# Reshaping a minibinder against a bacterial thioesterase domain-containing protein

The surface this binder covers, on a bacterial thioesterase domain-containing protein, has two parts: an exposed β-strand edge and, beside it, a largely hydrophobic patch where a helix meets the sheet.

Target sequence: MKRSPKTRFKKNDIDKQEYNDSIEAHHEYFVRIYYEDTDSAGIVYYANYLKFVERARTEMMRSLKLTHSELRKKYNIFFAVRNCSIDYLSPAKIDDGLLIRSWVKRILGASLLIDHKIFLEDKCLVNVSLRLAVMNINRKPVRLPDNLRKLFLDLNA

Starting binder, 68 residues: MKIILRDGDFPDKIKEVVIEFDEETGELKVTIERYPDAISEPSDAEEALAKEALKLGKELVKLLKKNQ

Here is the predicted structure of the unmutated complex.
Amino acid sequence: MKRSPKTRFKKNDIDKQEYNDSIEAHHEYFVRIYYEDTDSAGIVYYANYLKFVERARTEMMRSLKLTHSELRKKYNIFFAVRNCSIDYLSPAKIDDGLLIRSWVKRILGASLLIDHKIFLEDKCLVNVSLRLAVMNINRKPVRLPDNLRKLFLDLNA
Amino acid sequence: MKIILRDGDFPDKIKEVVIEFDEETGELKVTIERYPDAISEPSDAEEALAKEALKLGKELVKLLKKNQ
Repeated sequence: MKRSPKTRFKKNDIDKQEYNDSIEAHHEYFVRIYYEDTDSAGIVYYANYLKFVERARTEMMRSLKLTHSELRKKYNIFFAVRNCSIDYLSPAKIDDGLLIRSWVKRILGASLLIDHKIFLEDKCLVNVSLRLAVMNINRKPVRLPDNLRKLFLDLNA
Repeated sequence: MKIILRDGDFPDKIKEVVIEFDEETGELKVTIERYPDAISEPSDAEEALAKEALKLGKELVKLLKKNQ
């Protein structure tokens, strides 16, 4: 399926506030597109954007000293995706250099809302919005530990 | 788990693709949400999207279920 530039979709009135390009991201992650990332139409396959976003999210957490193993070892938690919304605005192609900008949008008691925006230069190609549930190792929802909550809140200060 | 996909290049009457995965049963459900004024039968392009959405939905759920 071929994709072309389109306007972004809005979700509902409660989520009316839209990010703009001037809001400083909490983390930026660079990805170069290779042939392995593209489909037979020569553009990045839809599912691969989530692989790039997963790497970007992991590196944002690493920059906070919260690697996957640190979350497991120190806090006995991991994050599980409960909701994901993806807006495919424009395709990426071979050799494109993409900048993935990430924000911790909202901190809830037992979940996080995270946004990722994928840029080619100044053009936004893909928006991804995630709700992550905080889970213990027995796969039960738990509250975000207080010191992690403070750490994430300080990103928005 | 619920995944919503939007793409301006979807066939004209399609608003979004909704993928729901039931963690307890392992069942995956794909709904093609059409705009309210879509009263005709789905076109060939819309039916092709529905088939591709099942394949894509399985891949997206797999990717998103990896532990963070």

The binder's first strand pairs with the target's backbone from Arg82 to Tyr88, while its helix lies against target Tyr45, Tyr46, Ala47, Leu50 and Lys51. All structures and outcomes here are computed, so every change in binding is a prediction rather than a measurement.

Each candidate is made from, and compared with, the incumbent, the best design so far. Residues belong to the binder unless marked as the target's.

## Leu49→Phe and Asn67→Tyr

What happens with new aromatic rings in the helix and tail?

Result: The candidate is a far poorer predicted binder. Position 49 has no steady target contact either way. Asn67 grazes target His68 and Phe78, whereas Tyr67 grazes target Glu54, His68 and Phe79. The binder shifts, but such faint contacts do not explain the loss.

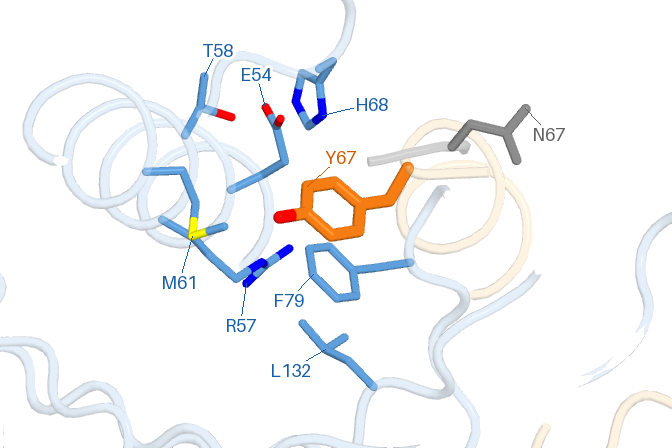
Asn67→Tyr, with the old side chain gray, the new one orange, and target residues including Glu54, His68 and Phe79 blue. These views use one predicted model apiece and draw its polar contacts as dashes; some don't hold up in repeat predictions, and the text doesn't count them.

## Arg6→Met, Glu59→Asp and Leu64→Tyr

How does one strand change fare alongside two in the helix?

Result: The calculation strongly disfavors them. Met6 keeps the backbone pairing but loses arginine's salt bridge to target Asp87 and hydrogen bond to target Ser85. Asp59 still bonds to target Tyr45, while Tyr64 gives up target Leu50 and Cys84. Either the polar or the hydrophobic losses could be responsible.

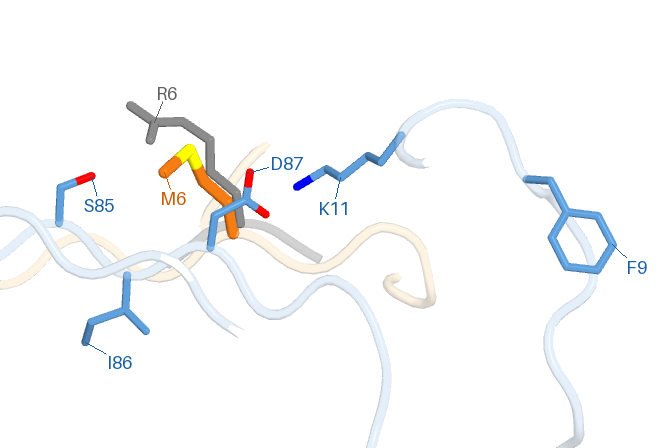
Arg6→Met beside target Ser85, Ile86 and Asp87.

## Ile4→Thr, Asp7→Asn and Gly8→Pro

What comes of altering the first strand and the loop after it?

Result: This is a better predicted binder and becomes the incumbent. Thr4 keeps the backbone pairing and adds packing against target Ser85, Asn7 retains the hydrogen bond to target Tyr46, and Pro8 rests on target Leu89. Proline may also stiffen the loop, though no change can take sole credit.

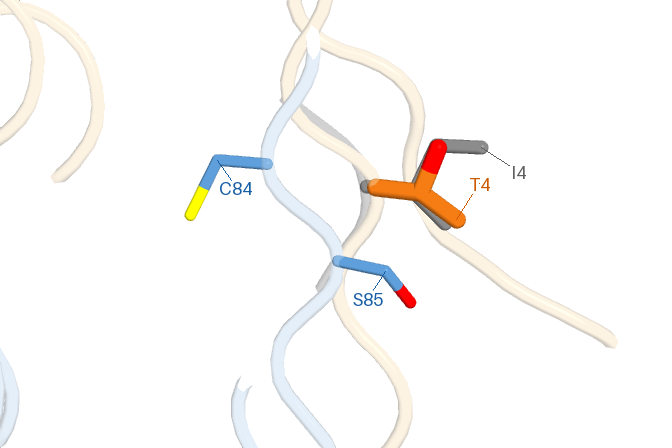
Ile4→Thr beside target Cys84 and Ser85.

## Lys2→Glu and Thr4→Ile

What if position 2 reverses charge and position 4 returns to isoleucine?

Result: The pair is predicted to be neutral, so the incumbent stays. Both positions keep their backbone hydrogen bonds, which need no particular side chain, and here isoleucine also meets target Ser85. Threonine therefore seems unnecessary for the previous gain.

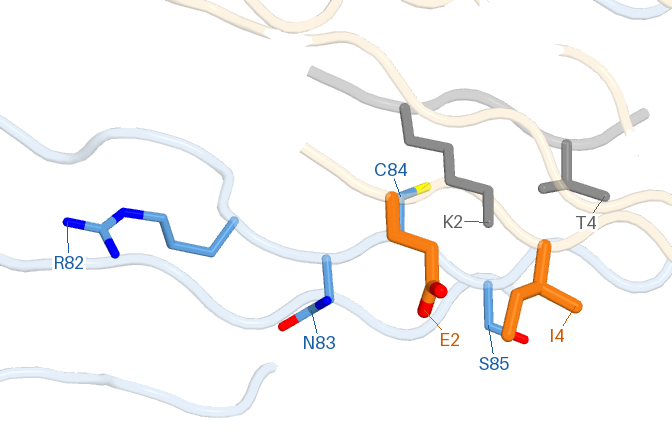
Thr4→Ile and Lys2→Glu along target Arg82 to Ser85.

## Leu60→Val and Leu63→Thr

How do smaller, β-branched residues fare in the helix?

Result: They are predicted to be strongly deleterious. Val60 still touches target Ala47 and Leu50, and Thr63 trades target Ala47 for Leu50 as the binder shifts. Both residues suit helices less well than leucine and may fill the patch less snugly.

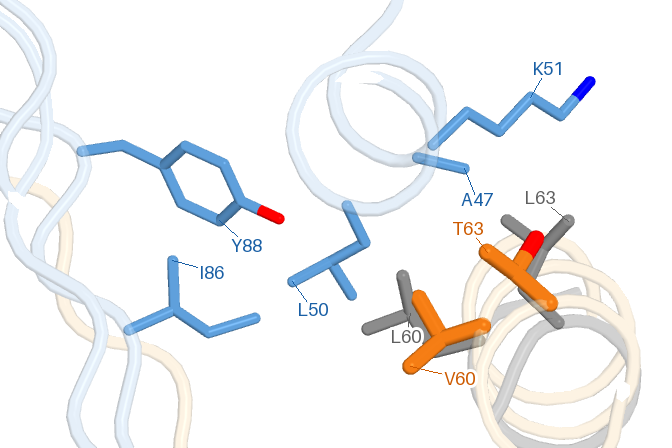
Leu60→Val and Leu63→Thr near target Ala47, Leu50 and Lys51.

## Asn7→Met, Pro8→Met and Leu56→Met

What do three flexible methionines do?

Result: The calculation has no preference, and the incumbent remains. Met7 loses the hydrogen bond to target Tyr46 and Met56 leaves target Ala47, but Glu59 picks up both contacts. Met8 adds a backbone bond to target Tyr88. Gains and losses plausibly cancel.

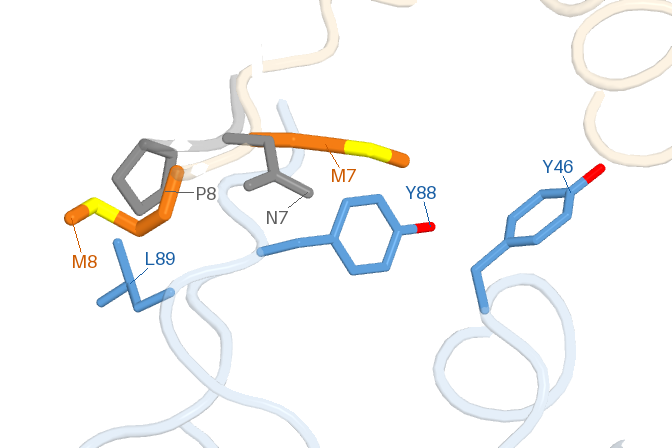
Pro8→Met and Asn7→Met near target Tyr46, Tyr88 and Leu89.

## Lys2→Ile, Glu59→Pro and Leu60→Tyr

What follows from isoleucine in the strand, with proline and tyrosine in the helix?

Result: The candidate is heavily disfavored. It cannot be placed reliably on the target, so its contacts are unknown. Proline lacks the backbone hydrogen a helix needs, making it a reasonable suspect, though the bulky Tyr60 is another.

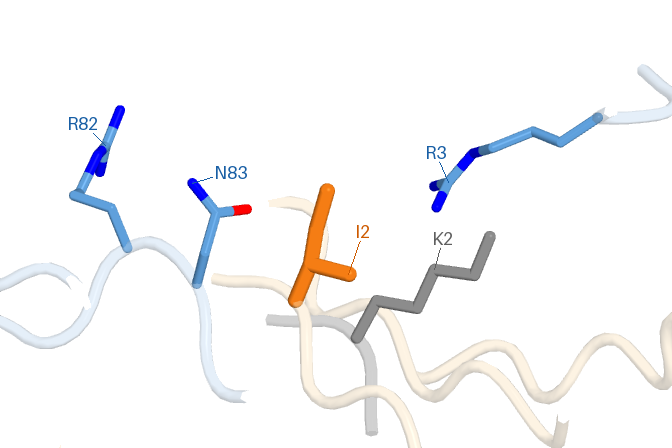
Lys2→Ile with target Arg3, Arg82 and Asn83.

## Ile32→Val and Glu33→Val

What is the effect of two valines in the third strand?

Result: They are predicted to be beneficial, and both pass into the new incumbent. Neither position steadily touches the target before or after, so contacts offer no explanation. Valine suits β-strands and might support the binder's own sheet as its placement shifts.

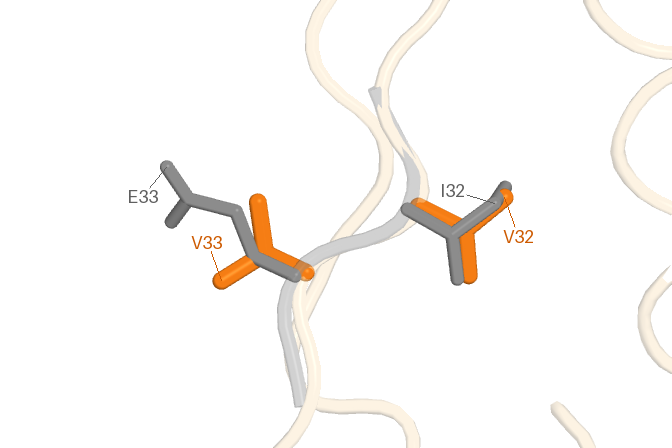
Ile32→Val and Glu33→Val, with the old binder overlaid on the new pose and no target residue close enough to draw.

## Leu60→Phe and Asn67→Met

How do larger hydrophobic residues fare in the helix and tail?

Result: They make a much poorer predicted binder. Phe60 reaches further, to target Tyr46 and Ile86, and Met67 exchanges a backbone hydrogen bond to target Arg72 for packing on the target's helix. Meanwhile Leu56 loses target Tyr46 and Ala47, and Leu64 loses target Cys84. The added bulk may unseat these leucines.

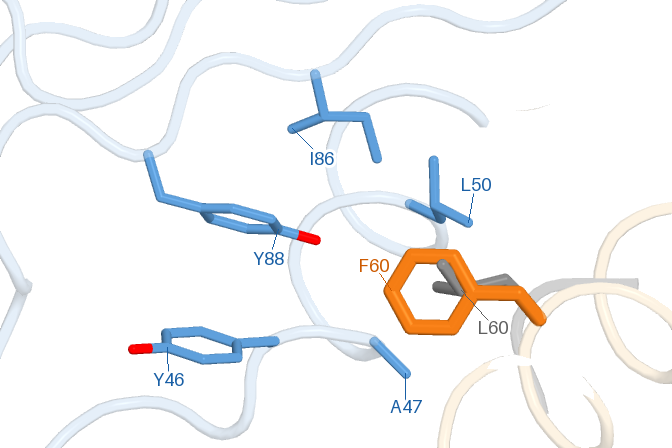
Leu60→Phe among target Tyr46, Ala47, Leu50 and Ile86.

## Lys2→Glu, Lys15→Asp and Lys29→Leu

What happens when three lysines leave the sheet?

Result: The set is predicted to be highly deleterious. Glu2 keeps its backbone pairing, positions 15 and 29 stay off the interface, and Pro8 slips from target Leu89. Since Lys2→Glu appears earlier in a neutral pair, suspicion falls on the other changes or the combined loss of positive charge.

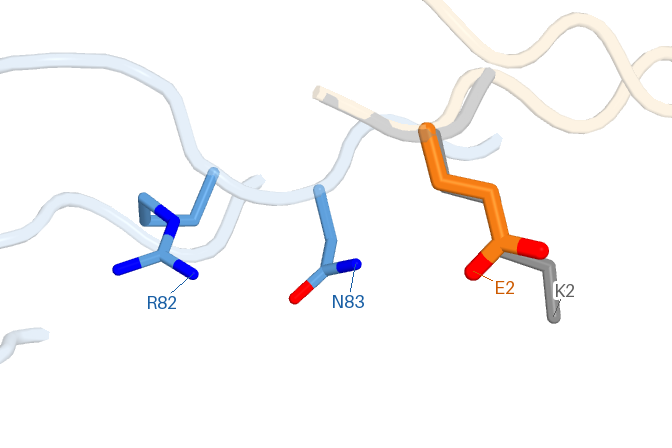
Lys2→Glu near target Arg82 and Asn83, with the old binder overlaid on the new pose.

## Phe10→Leu, Asp12→Ser and Leu64→Val

What about smaller side chains in the loop and helix?

Result: The calculation strongly disfavors them. Positions 10 and 12 make no lasting target contact. Leu64 spans target Leu50, Val81 and Cys84, but valine reaches only target Val81, suggesting it is too short. The loop changes may also contribute.

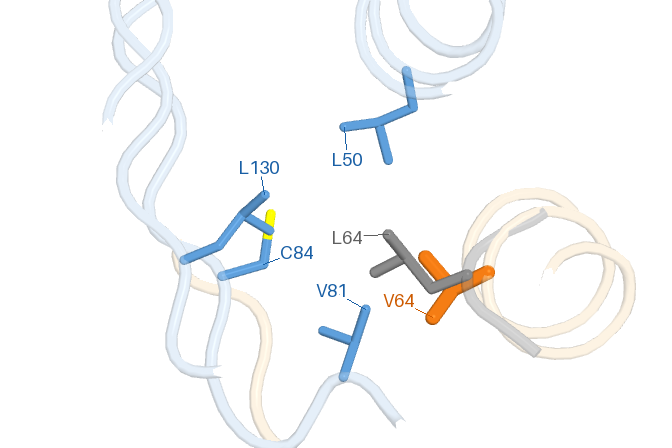
Leu64→Val among target Leu50, Val81, Cys84 and Leu130.

## Met1→Leu and Lys13→Gln

How does the binder respond to a new first residue and a loop glutamine?

Result: Predicted binding is essentially unchanged, and neither change is kept. Leu1 preserves methionine's hydrophobic contact with target Val81 and adds target Arg82, while position 13 remains outside the interface.

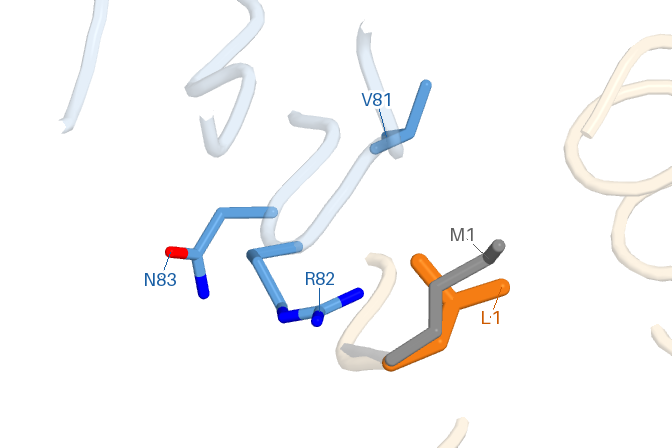
Met1→Leu beside target Val81, Arg82 and Asn83.

## Arg6→Leu and Leu60→Tyr

What does a strand leucine do together with a helix tyrosine?

Result: This is a far poorer predicted binder. Leu6 holds the backbone pairing but cannot make arginine's polar bonds to target Ser85 and Asp87. Tyr60 leaves target Ala47 and Leu50 for Val81 as the binder moves. Either change could account for the drop.

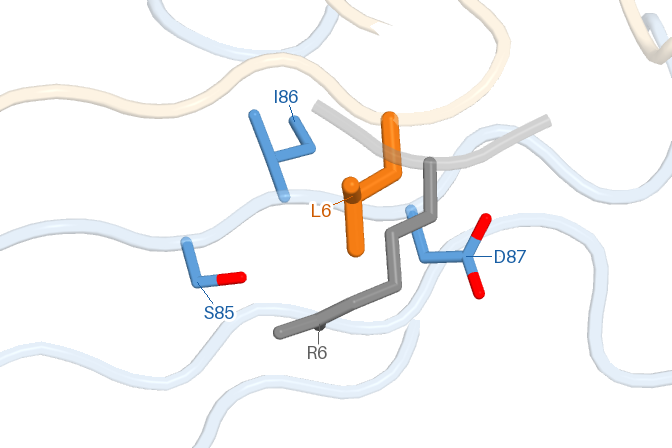
Arg6→Leu beside target Ser85, Ile86 and Asp87.

## Ile3→Met and Lys13→Asp

What if the strand takes an unbranched residue and the loop an acid?

Result: The pair is predicted to be deleterious. Ile3 sits against target Cys84, which Met3 only brushes, and Asp13 comes just within reach of target Arg8. Glu59 also loses target Tyr45, so looser contact on both strand and helix may be the cost.

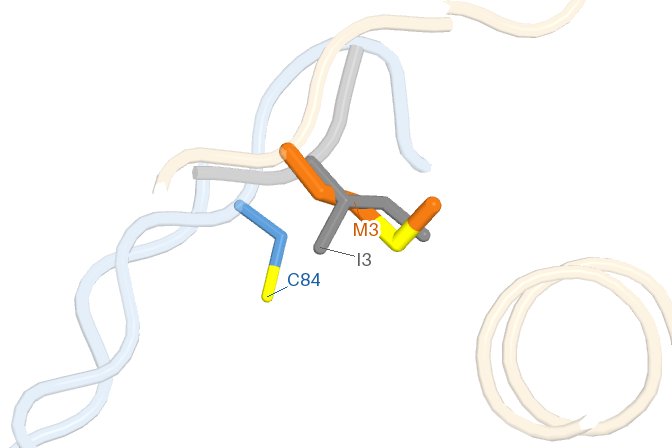
Ile3→Met beside target Cys84.

## Lys2→Glu, Ile39→Lys and Leu63→Ile

How do two charge changes combine with a leucine isomer?

Result: They are neutral in the calculation, leaving the incumbent in place. Glu2 keeps its backbone bonds, and position 39 stays off the interface. Ile63 retains target Ala47 and Lys51 and adds target Leu50, suggesting that a similarly sized hydrophobic residue serves here.

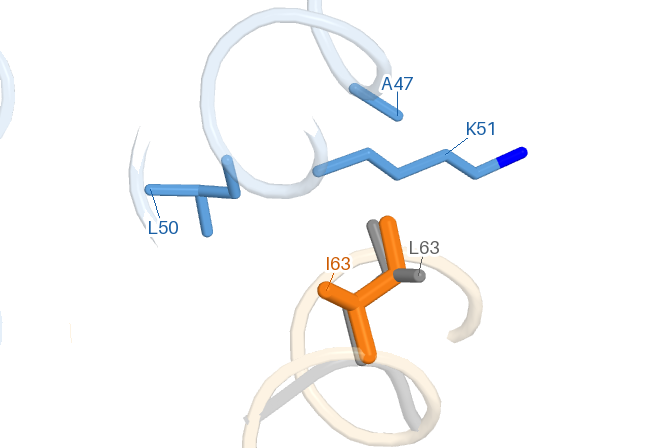
Leu63→Ile near target Ala47, Leu50 and Lys51.

## Pro8→Ala, Asp9→Leu and Leu56→Phe

What comes of two loop changes and a ring in the helix?

Result: The candidate is a poorer predicted binder. Ala8 keeps target Leu89 and gains a backbone bond to target Tyr88, Leu9 skims target Tyr46, and Phe56 keeps leucine's partners. These contacts leave the decline unexplained, although lost loop rigidity is possible.

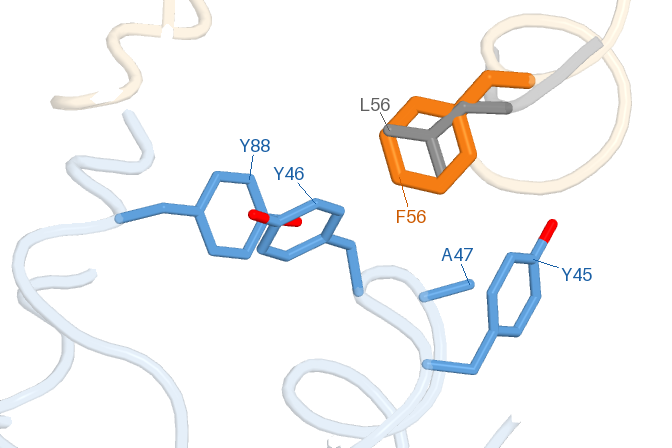
Leu56→Phe among target Tyr45, Tyr46, Ala47 and Tyr88.

## Met1→Trp, Arg6→His and Gln68→Glu

What happens when both termini change along with position 6?

Result: The combination is strongly disfavored. Trp1 moves from target Val81 to Arg82. His6 hydrogen-bonds to target Asp87 but loses the salt bridge and the bond to target Ser85, and Glu59 releases target Tyr45. New salt bridges, including one from Glu68 to target Arg139, apparently cannot compensate.

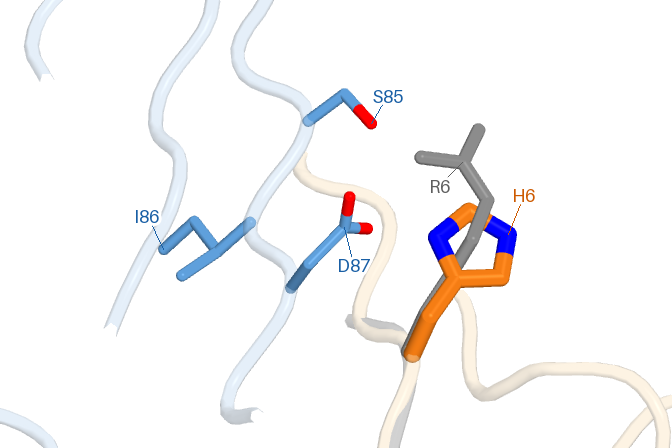
Arg6→His beside target Ser85, Ile86 and Asp87.

## Met1→Gln, Leu56→Met and Glu59→Lys

How does a polar first residue fare with two helix changes?

Result: The predicted effect is severely deleterious. No dependable bound arrangement emerges, so contacts cannot be compared. Leu56→Met appears earlier in a neutral candidate, which points tentatively to replacing Met1, the partner of target Val81, or Glu59, the partner of target Tyr45.

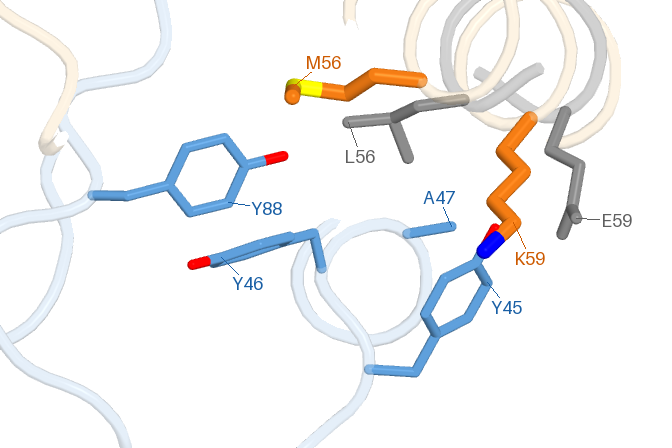
Leu56→Met and Glu59→Lys near target Tyr45, Tyr46 and Ala47, with the candidate overlaid on the earlier design's pose.

## Thr4→Ile, Pro8→Gly and Asp12→Ser

What if two starting residues return, alongside a loop serine?

Result: The calculation disfavors this candidate. Ile4 keeps its backbone pairing but loses target Ser85, and Gly8 gains a backbone bond to target Tyr88 but loses target Leu89. Because Thr4→Ile is tolerated earlier, losing proline is a likelier cause, though Ser12, off the interface, cannot be excluded.

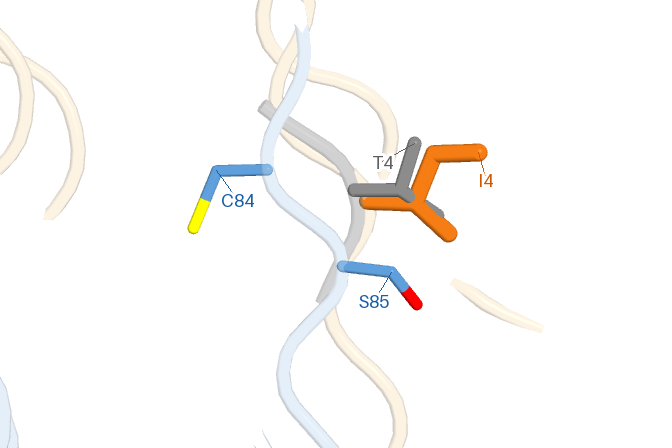
Thr4→Ile beside target Cys84 and Ser85.

## What does this target want from a binder?

The best design carries Ile4→Thr, Asp7→Asn, Gly8→Pro, Ile32→Val and Glu33→Val. It is a better predicted binder than the start, with a confidently modelled interface.

Final sequence: MKITLRNPDFPDKIKEVVIEFDEETGELKVTVVRYPDAISEPSDAEEALAKEALKLGKELVKLLKKNQ

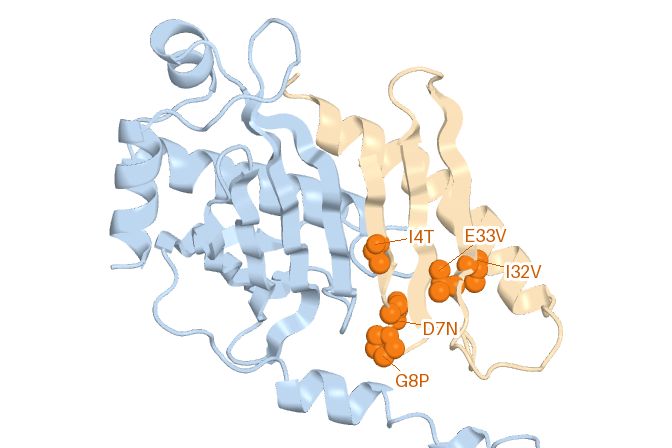
The final complex, with the target pale blue, the binder pale orange, and side chains that differ from the start as orange spheres.

Because changes come in groups, preferences at single positions are inferences. The predictions favor a strand that pairs with the target's edge through positions 2, 4 and 6. Position 2 accepts lysine or glutamate, and position 4 threonine or isoleucine. Position 6 appears to need arginine for target Ser85 and Asp87. Isoleucine suits position 3, and proline suits position 8 against target Leu89, though methionine is tolerated there in one combination.

On the helix, the predictions favor Glu59 facing target Tyr45 and medium-sized hydrophobic residues at 56, 60, 63 and 64, especially leucine at 60 and 64. They argue against shrinking those two leucines or making them aromatic, putting proline or lysine at 59, and removing several sheet lysines at once.